Biochemist: What is the target, and where does the binder sit?

Structural biologist: It is a DUF6884 domain-containing protein from Methanomicrobiales, possibly just one domain of it. The site is mostly loops, with a neighbouring helix. All structures and binding effects here are computed predictions, not measurements.

Biochemist: Here is the target sequence: MNTGGKILCVISCGSRKIWDDSSGRDAGPTPARNVYTGNFARLNQKYAERFYPESWCILSARYGFLMPDDVVSGNYNVRITDPEAISIENLQEQAQRLGLDRFDRVVVVAGRDYVTAVRRALPKIRVDAPLAGAGGIGGMMKRVRMALERGEPLEARN

And the starting design, an 89-residue minibinder: MEEELERLKEELRALVEGMSMEEKRELMAFAEEELRRELPLVQIVVPGGDPDAYFESLYALVDTGRGPRQLIRLARRVIEGARAIMRRR

Computed backbone of the complex, before any changes:
């Protein structure tokens, strides 16, 4: 992962995973880039791959930051607001180990709870939340779809 | 070298299938050290530290072919580790 003078794009995971789909039920361990199959997750991944192809990752409520080639061993069902979700302390440790604190800026293409988690995990790094104020998942998806149609990444929003 | 990776993966699978659970746990710890060295930005995430799930995930990582030289070195080191563990019987 190329970190110098660069932006990291973090997308949220989703509840729907490859093992929930009938076509993927018997898939074994799977790279993170292929795990999340819900519409919002798919759209956000398309965005990350288009605009940040060498510097994107997924925030998993259970496993923390997942690089695209990280291998997820099987299904799980943990939401970022669940008590079983990864602790902020463990997320901070993971971020340091993965060198995510060396990016100049992080763009979080996700809802508010995921933005909050990233800000807590990387307290000294600028975190942009371009989907803030979009009025729910429908509004967020509309913003991401429009950015893909225009071929330009979303502007920073505070 | 997809052919070399497949050969190494199958060799490792055969060794692991012959190991006790205690031996698999020891090999898993060694494999994690080698993974961090060869592919420091690649993680294998396994609930409960289950060695069988871990090695199935390692084989899936090898199947991606991403970073084939690093994957070859990793597989060879883990095979060396497995053989060393088994010689202590």
């Amino acid at each position: 992962m190329n970190t110098g003078g660069k932006i990291l794009c973090v997308i949220s995971c989703g509840s729907r995973k490859i093992w929930d789909d009938s076509s993927g039920r018997d898939a074994g361990p799977t790279p993170a880039r292929n795990v999340y199959t819900g519409n919002f997750a798919r759209l956000n991944q398309k965005y990350a791959e288009r605009f940040y192809p060498e510097s994107w990752c997924i925030l998993s409520a259970r496993y923390g930051f997942l690089m695209p080639d990280d291998v997820v061993s099987g299904n799980y069902n943990v939401r970022i607001t669940d008590p079983e979700a990864i602790s902020i302390e463990n997320l901070q440790e993971q971020a340091q180990r993965l060198g995510l604190d060396r990016f100049d800026r992080v763009v979080v293409v996700a809802g508010r709870d995921y933005v909050t988690a990233v800000r807590r995990a990387l307290p000294k790094i600028r975190v942009d939340a371009p989907l803030a104020g979009a009025g729910g998942i429908g509004g967020m998806m509309k913003r991401v779809r429009m950015a893909l149609e225009r071929g330009e990444p979303l502007e920073a929003r505070n | 070298m997809e052919e070399e990776l497949e050969r190494l993966k199958e060799e490792l699978r055969a060794l692991v299938e012959g190991m006790s659970m205690e031996e698999k746990r020891e090999l898993m710890a060694f494999a994690e050290e080698e993974l961090r060295r060869e592919l420091p930005l690649v993680q294998i995430v396994v609930p409960g530290g289950d060695p069988d799930a871990y090695f199935e995930s390692l084989y899936a990582l090898v199947d991606t072919g991403r970073g084939p030289r690093q994957l070859i070195r990793l597989a060879r080191r883990v095979i060396e580790g497995a053989r060393a563990i088994m010689r202590r019987r």

How do they meet?

Structural biologist: A binder loop containing Gln43 and Val45 forms backbone hydrogen bonds with target Val71 and Ser73, while the binder's third helix lies against target Pro29 and Val71. Each variant changes the binder and is compared with the parent sequence, the best design so far.

Biochemist: What happens with Leu41Phe and Gln43Trp?

Structural biologist: Computed binding goes down sharply, and no reliable pose emerges. In the parent, loop residue Leu41 touches target Met1 and Leu98, and Gln43 hydrogen-bonds to target Asp70, Gln94, Arg97 and the Phe65 backbone. Tryptophan probably cannot reproduce that network, though either change could be responsible.

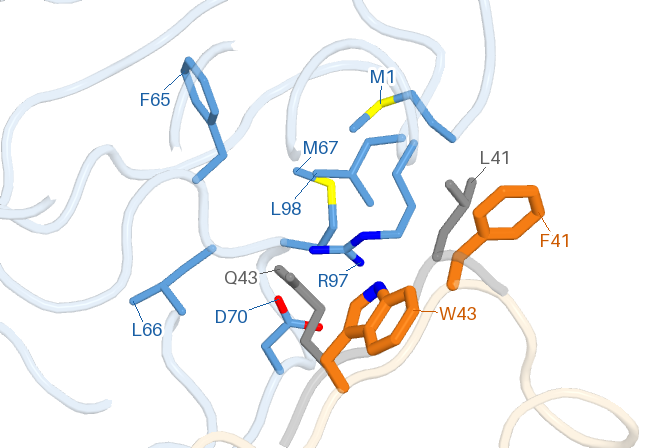
Gln43Trp and Leu41Phe near target Asp70, Arg97 and Leu98, with old side chains gray, new ones orange and target residues blue. Only one of the repeated predictions is pictured each time, with dashes for its possible hydrogen bonds; only those that persist from model to model count as bonds in the text.

Biochemist: And Leu41Phe with Ser57His?

Structural biologist: That ranks far lower, with no dependable placement. Ser57, on the third helix, sits against target Pro29 and Val71, where histidine may be too large. Leu41Phe could also be the cause.

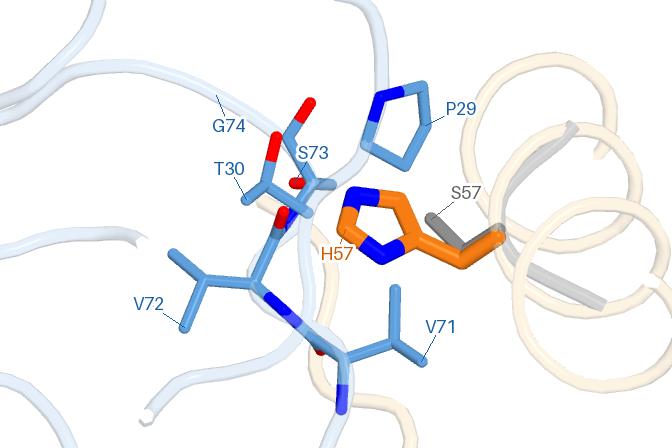
Ser57His, laid onto the parent's pose, near target Pro29, Val71 and Ser73.

Biochemist: What about Ala53Phe?

Structural biologist: The calculation strongly disfavors it and cannot settle on a pose. Ala53, on the same helix, only grazes target Ser73. Perhaps there is no room for a ring, but so light a contact explains little.

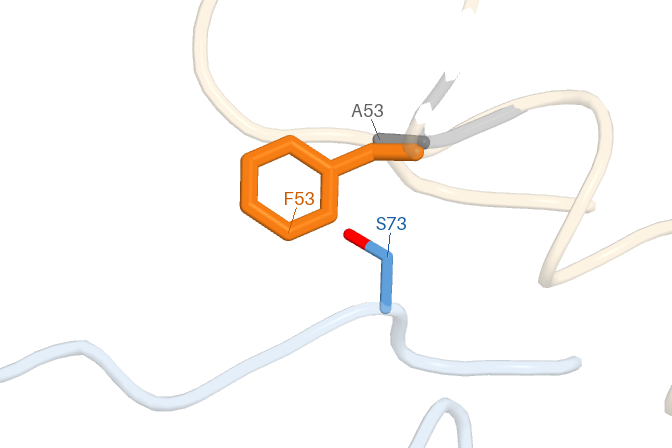
Ala53Phe beside target Ser73.

Biochemist: How do Ala60Glu and Leu61Ala fare?

Structural biologist: The modelled interface deteriorates badly, leaving the pose uncertain. These helix residues normally meet target Pro29 and Val71, respectively. Adding charge beside the proline or shortening the leucine could each spoil that nonpolar contact.

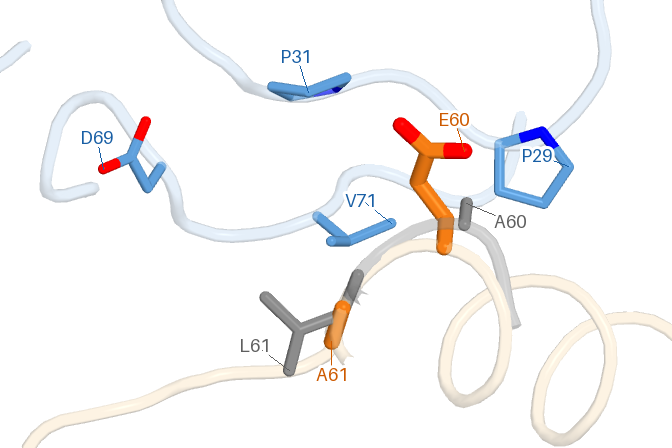
Ala60Glu and Leu61Ala near target Pro29 and Val71.

Biochemist: And Pro47Glu?

Structural biologist: Computed binding goes up, and this becomes the parent sequence. The loop proline only brushes target Arg62, Tyr63 and Ser73. Glutamate forms a salt bridge with Arg62 and hydrogen-bonds to Tyr63 through both side chain and backbone. Its negative charge, and a backbone NH that proline lacks, plausibly explain the gain.

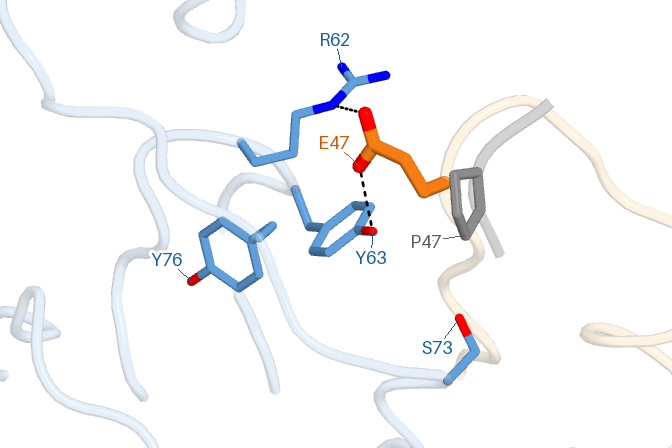
Pro47Glu with target Arg62, Tyr63, Ser73 and Tyr76.

Biochemist: What do Arg36Asn and Val45Asn do?

Structural biologist: The variant ranks much lower and has no trustworthy pose. Arg36, on the second helix, leans against target Arg97, while Val45 nestles among target Tyr63, Leu66 and Val72. A polar amide probably suits that hydrophobic patch poorly, although the changes are not separated.

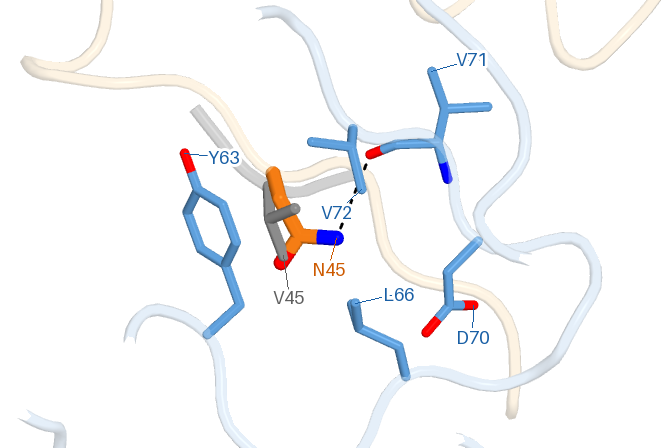
Val45Asn near target Tyr63, Leu66 and Val72.

Biochemist: And Ile44Gln with Val45Met?

Structural biologist: Computed binding goes down, and the binder adopts a different pose. Ile44's faint contact with target Val71 disappears, as do position 45's hydrophobic contacts and backbone bonds. Both original residues are beta-branched, which may help keep this loop extended.

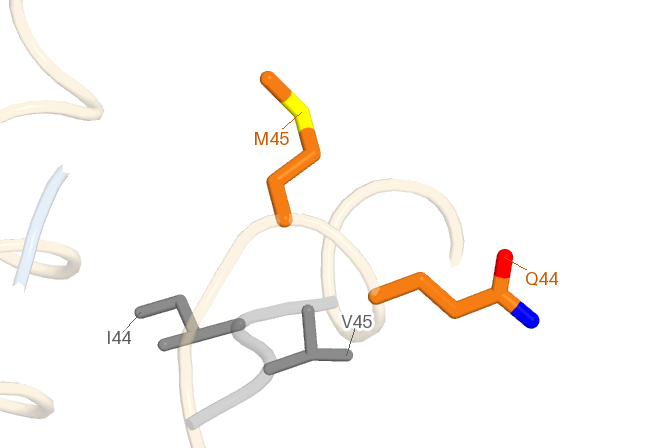
Val45Met and Ile44Gln, with the old binder laid onto the new pose and no target residue close enough to draw.

Biochemist: What about Thr64Ser and Gly67Tyr?

Structural biologist: The calculation favors the pair, and both carry forward. Position 64, on the third helix, has no consistent target contact before or after. Neither does Gly67 in the following loop, but tyrosine reaches out to hydrogen-bond with target Asp69. That is a plausible explanation, though Gly67Tyr is not assessed alone.

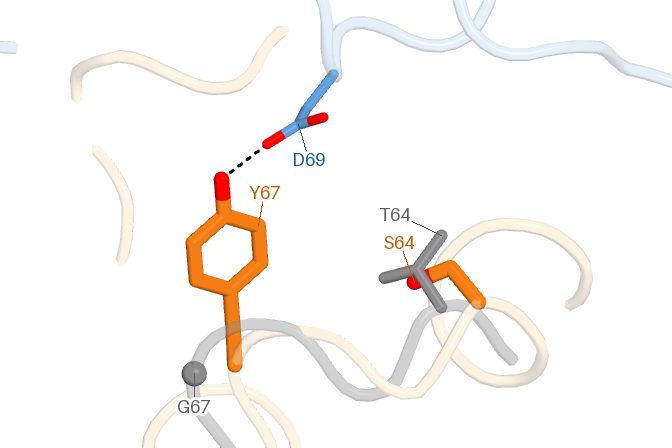
Gly67Tyr and Thr64Ser with target Asp69.

Biochemist: How about Gln43Met with Glu47Tyr?

Structural biologist: The modelled interface deteriorates greatly. Met43 keeps the backbone bonds to target Asp70 and Val71 but loses glutamine's side-chain network. Tyr47 still touches target Arg62, without the salt bridge. Binder Val42 gains contact with target Asp69, while Arg36 and Leu41 lose theirs with the target helix. Backbone pairing alone appears insufficient.

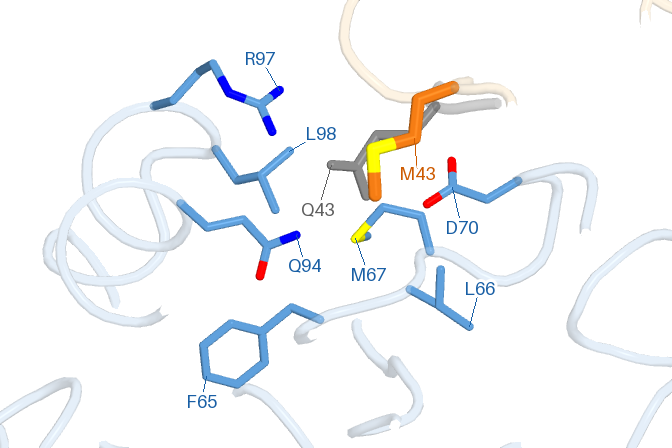
Gln43Met near target Phe65, Asp70, Gln94 and Arg97.

Biochemist: And Leu61Glu?

Structural biologist: Computed binding drops steeply, with no reliable pose. Leucine covers target Val71, whereas glutamate would put a charge against that nonpolar side chain, near the acidic target Asp69.

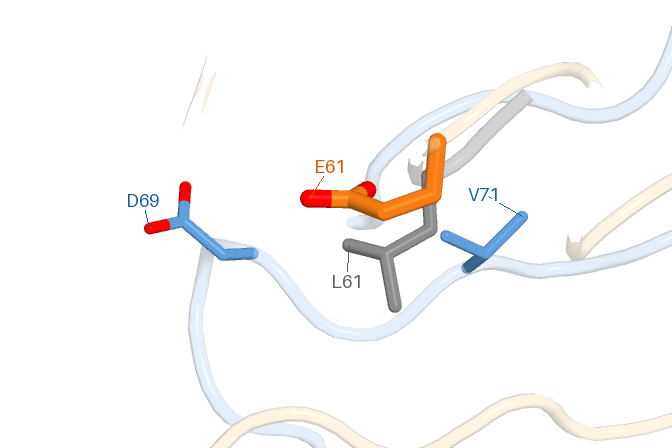
Leu61Glu near target Asp69 and Val71.

Biochemist: What about Pro40Ser and Glu56Leu?

Structural biologist: They rank lower. Before and after, loop position 40 only skims target Leu98, and helix position 56 target Pro29. The differences lie elsewhere: binder Leu41 moves from target Leu98 to Met67, binder Val42 meets target Asp69, and binder Gln43 loses its bonds to target Gln94 and Arg97. Removing a rigid proline may let the loop shift.

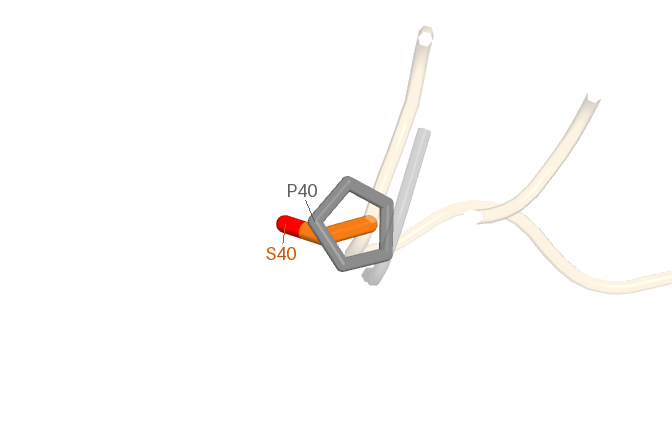
Pro40Ser, with no target residue close enough to draw.

Biochemist: And Leu61Lys?

Structural biologist: It is heavily disfavored by the calculation, and the pose is again uncertain. With both charges faring badly here, losing leucine's hydrophobic contact with target Val71 seems a likelier cause than repulsion from Asp69.

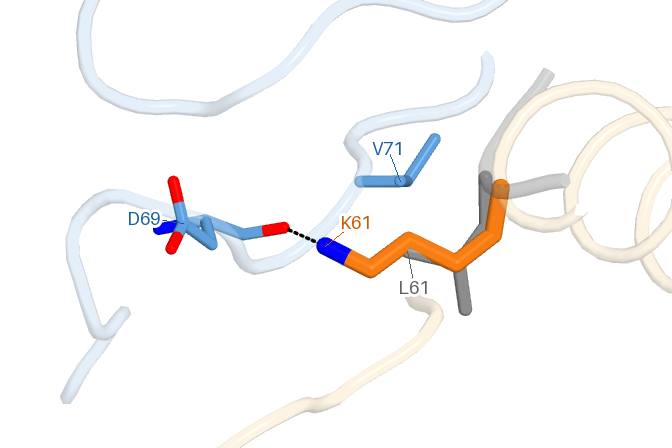
Leu61Lys near target Asp69 and Val71.

Biochemist: What comes of Glu47Ala and Leu61Phe?

Structural biologist: Computed binding goes down a long way. Ala47 keeps a backbone bond to target Tyr63 but gives up the side-chain bond and the salt bridge to Arg62. Phe61 still touches target Val71, now joined by binder Ile44. The contacts point toward the missing glutamate, without clearing the phenylalanine.

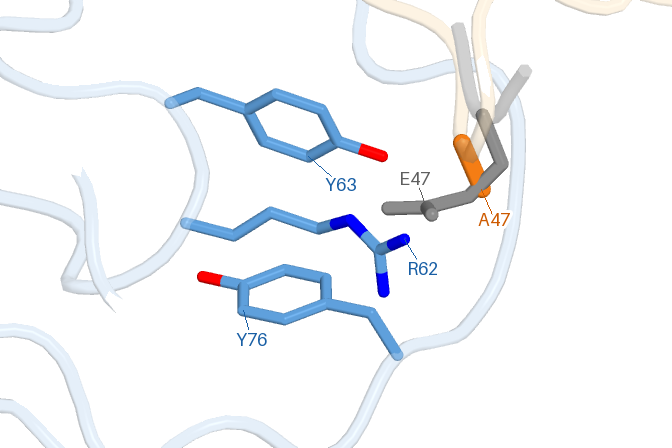
Glu47Ala with target Arg62, Tyr63 and Tyr76.

Biochemist: And Pro40Met with Gln43Phe?

Structural biologist: That ranks far lower and cannot be placed with confidence. Pro40 only lightly touches target Leu98, but may brace the loop. Phenylalanine lacks the amide that Gln43 offers target Asp70 and its neighbours.

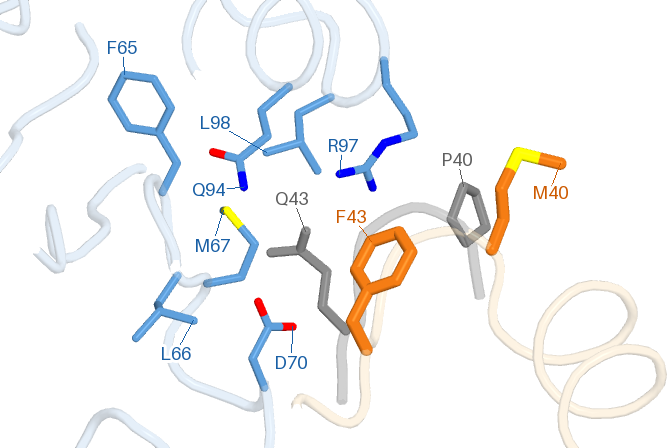
Gln43Phe and Pro40Met near target Asp70, Gln94, Arg97 and Leu98.

Biochemist: How do Val42Ile and Pro68Ile fare?

Structural biologist: The modelled interface improves, and both join the parent sequence. Loop position 42 grazes target Asp69 and Asp70 either way, and position 68, on the fourth helix, makes no lasting target contact. The contacts do not explain this gain.

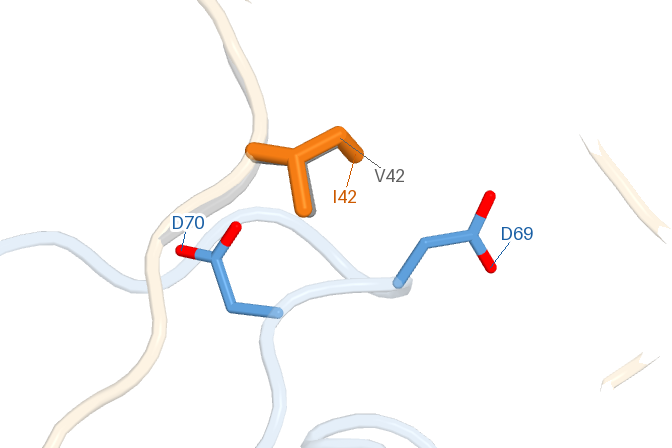
Val42Ile near target Asp69 and Asp70.

Biochemist: What about Val45Glu and Ser57Ala?

Structural biologist: Computed binding falls sharply. Ala57 keeps serine's contacts with target Pro29 and Val71. Glu45 retains the backbone bonds and still touches target Tyr63 and Leu66, but loses Val72 and brings negative charge near Asp70. Repulsion and a charge in a hydrophobic patch are the likely costs, though neither change is isolated.

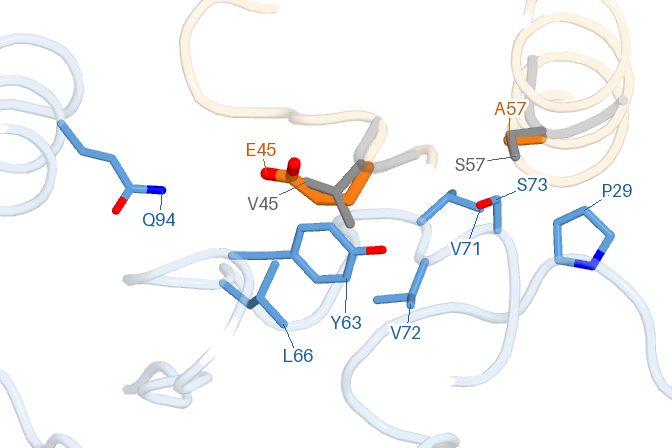
Val45Glu and Ser57Ala near target Pro29, Tyr63, Leu66 and Val72.

Biochemist: And Gln43Asn with Ile44Tyr?

Structural biologist: The calculation strongly disfavors them and finds no convincing pose. Asparagine keeps the amide but may be too short to reach target Phe65, Asp70 and Gln94 together. Tyrosine also adds bulk where Ile44 only brushes target Val71.

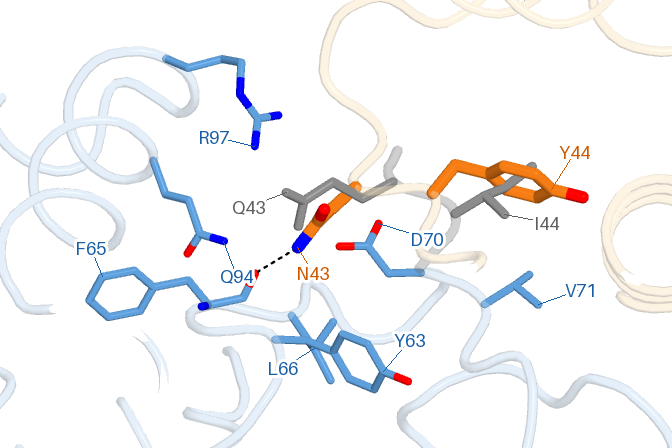
Gln43Asn and Ile44Tyr near target Phe65, Asp70, Val71 and Gln94.

Biochemist: Which design is best overall?

Structural biologist: The one carrying Val42Ile, Pro47Glu, Thr64Ser, Gly67Tyr and Pro68Ile. It ranks far higher than the start, with a confidently predicted interface. Its sequence is: MEEELERLKEELRALVEGMSMEEKRELMAFAEEELRRELPLIQIVVEGGDPDAYFESLYALVDSGRYIRQLIRLARRVIEGARAIMRRR

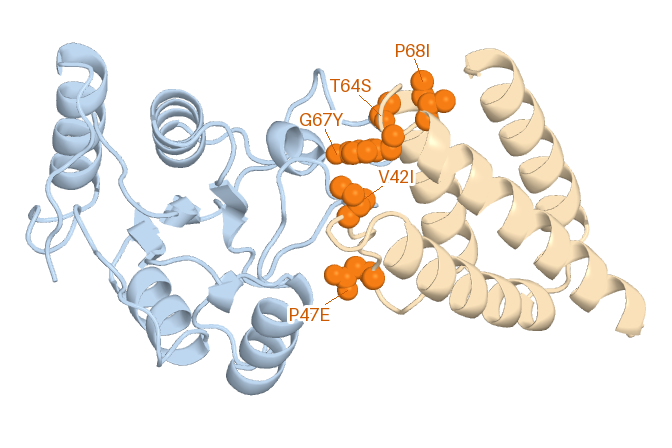
The final complex, with the target pale blue, the binder pale orange and side chains that differ from the start as orange spheres.

Biochemist: So what does this target want from a binder?

Structural biologist: The predictions favor a loop whose backbone pairs with target Val71 and Ser73. On it, they favor glutamine at 43 for hydrogen bonds around target Asp70, valine at 45 for the patch of target Tyr63, Leu66 and Val72, and glutamate at 47 facing target Arg62. Around that core, binder Leu41 meets target Leu98, Ser57 and Leu61 lie against target Val71, and Arg66 and Tyr67 offer a positive charge and a hydrogen bond to target Asp69.

The predictions argue most directly against charge at 61 and a bulky ring at 53. Replacing Pro40, Leu41, Gln43, Val45 or Glu47 also looks risky, although that evidence comes entirely from paired changes.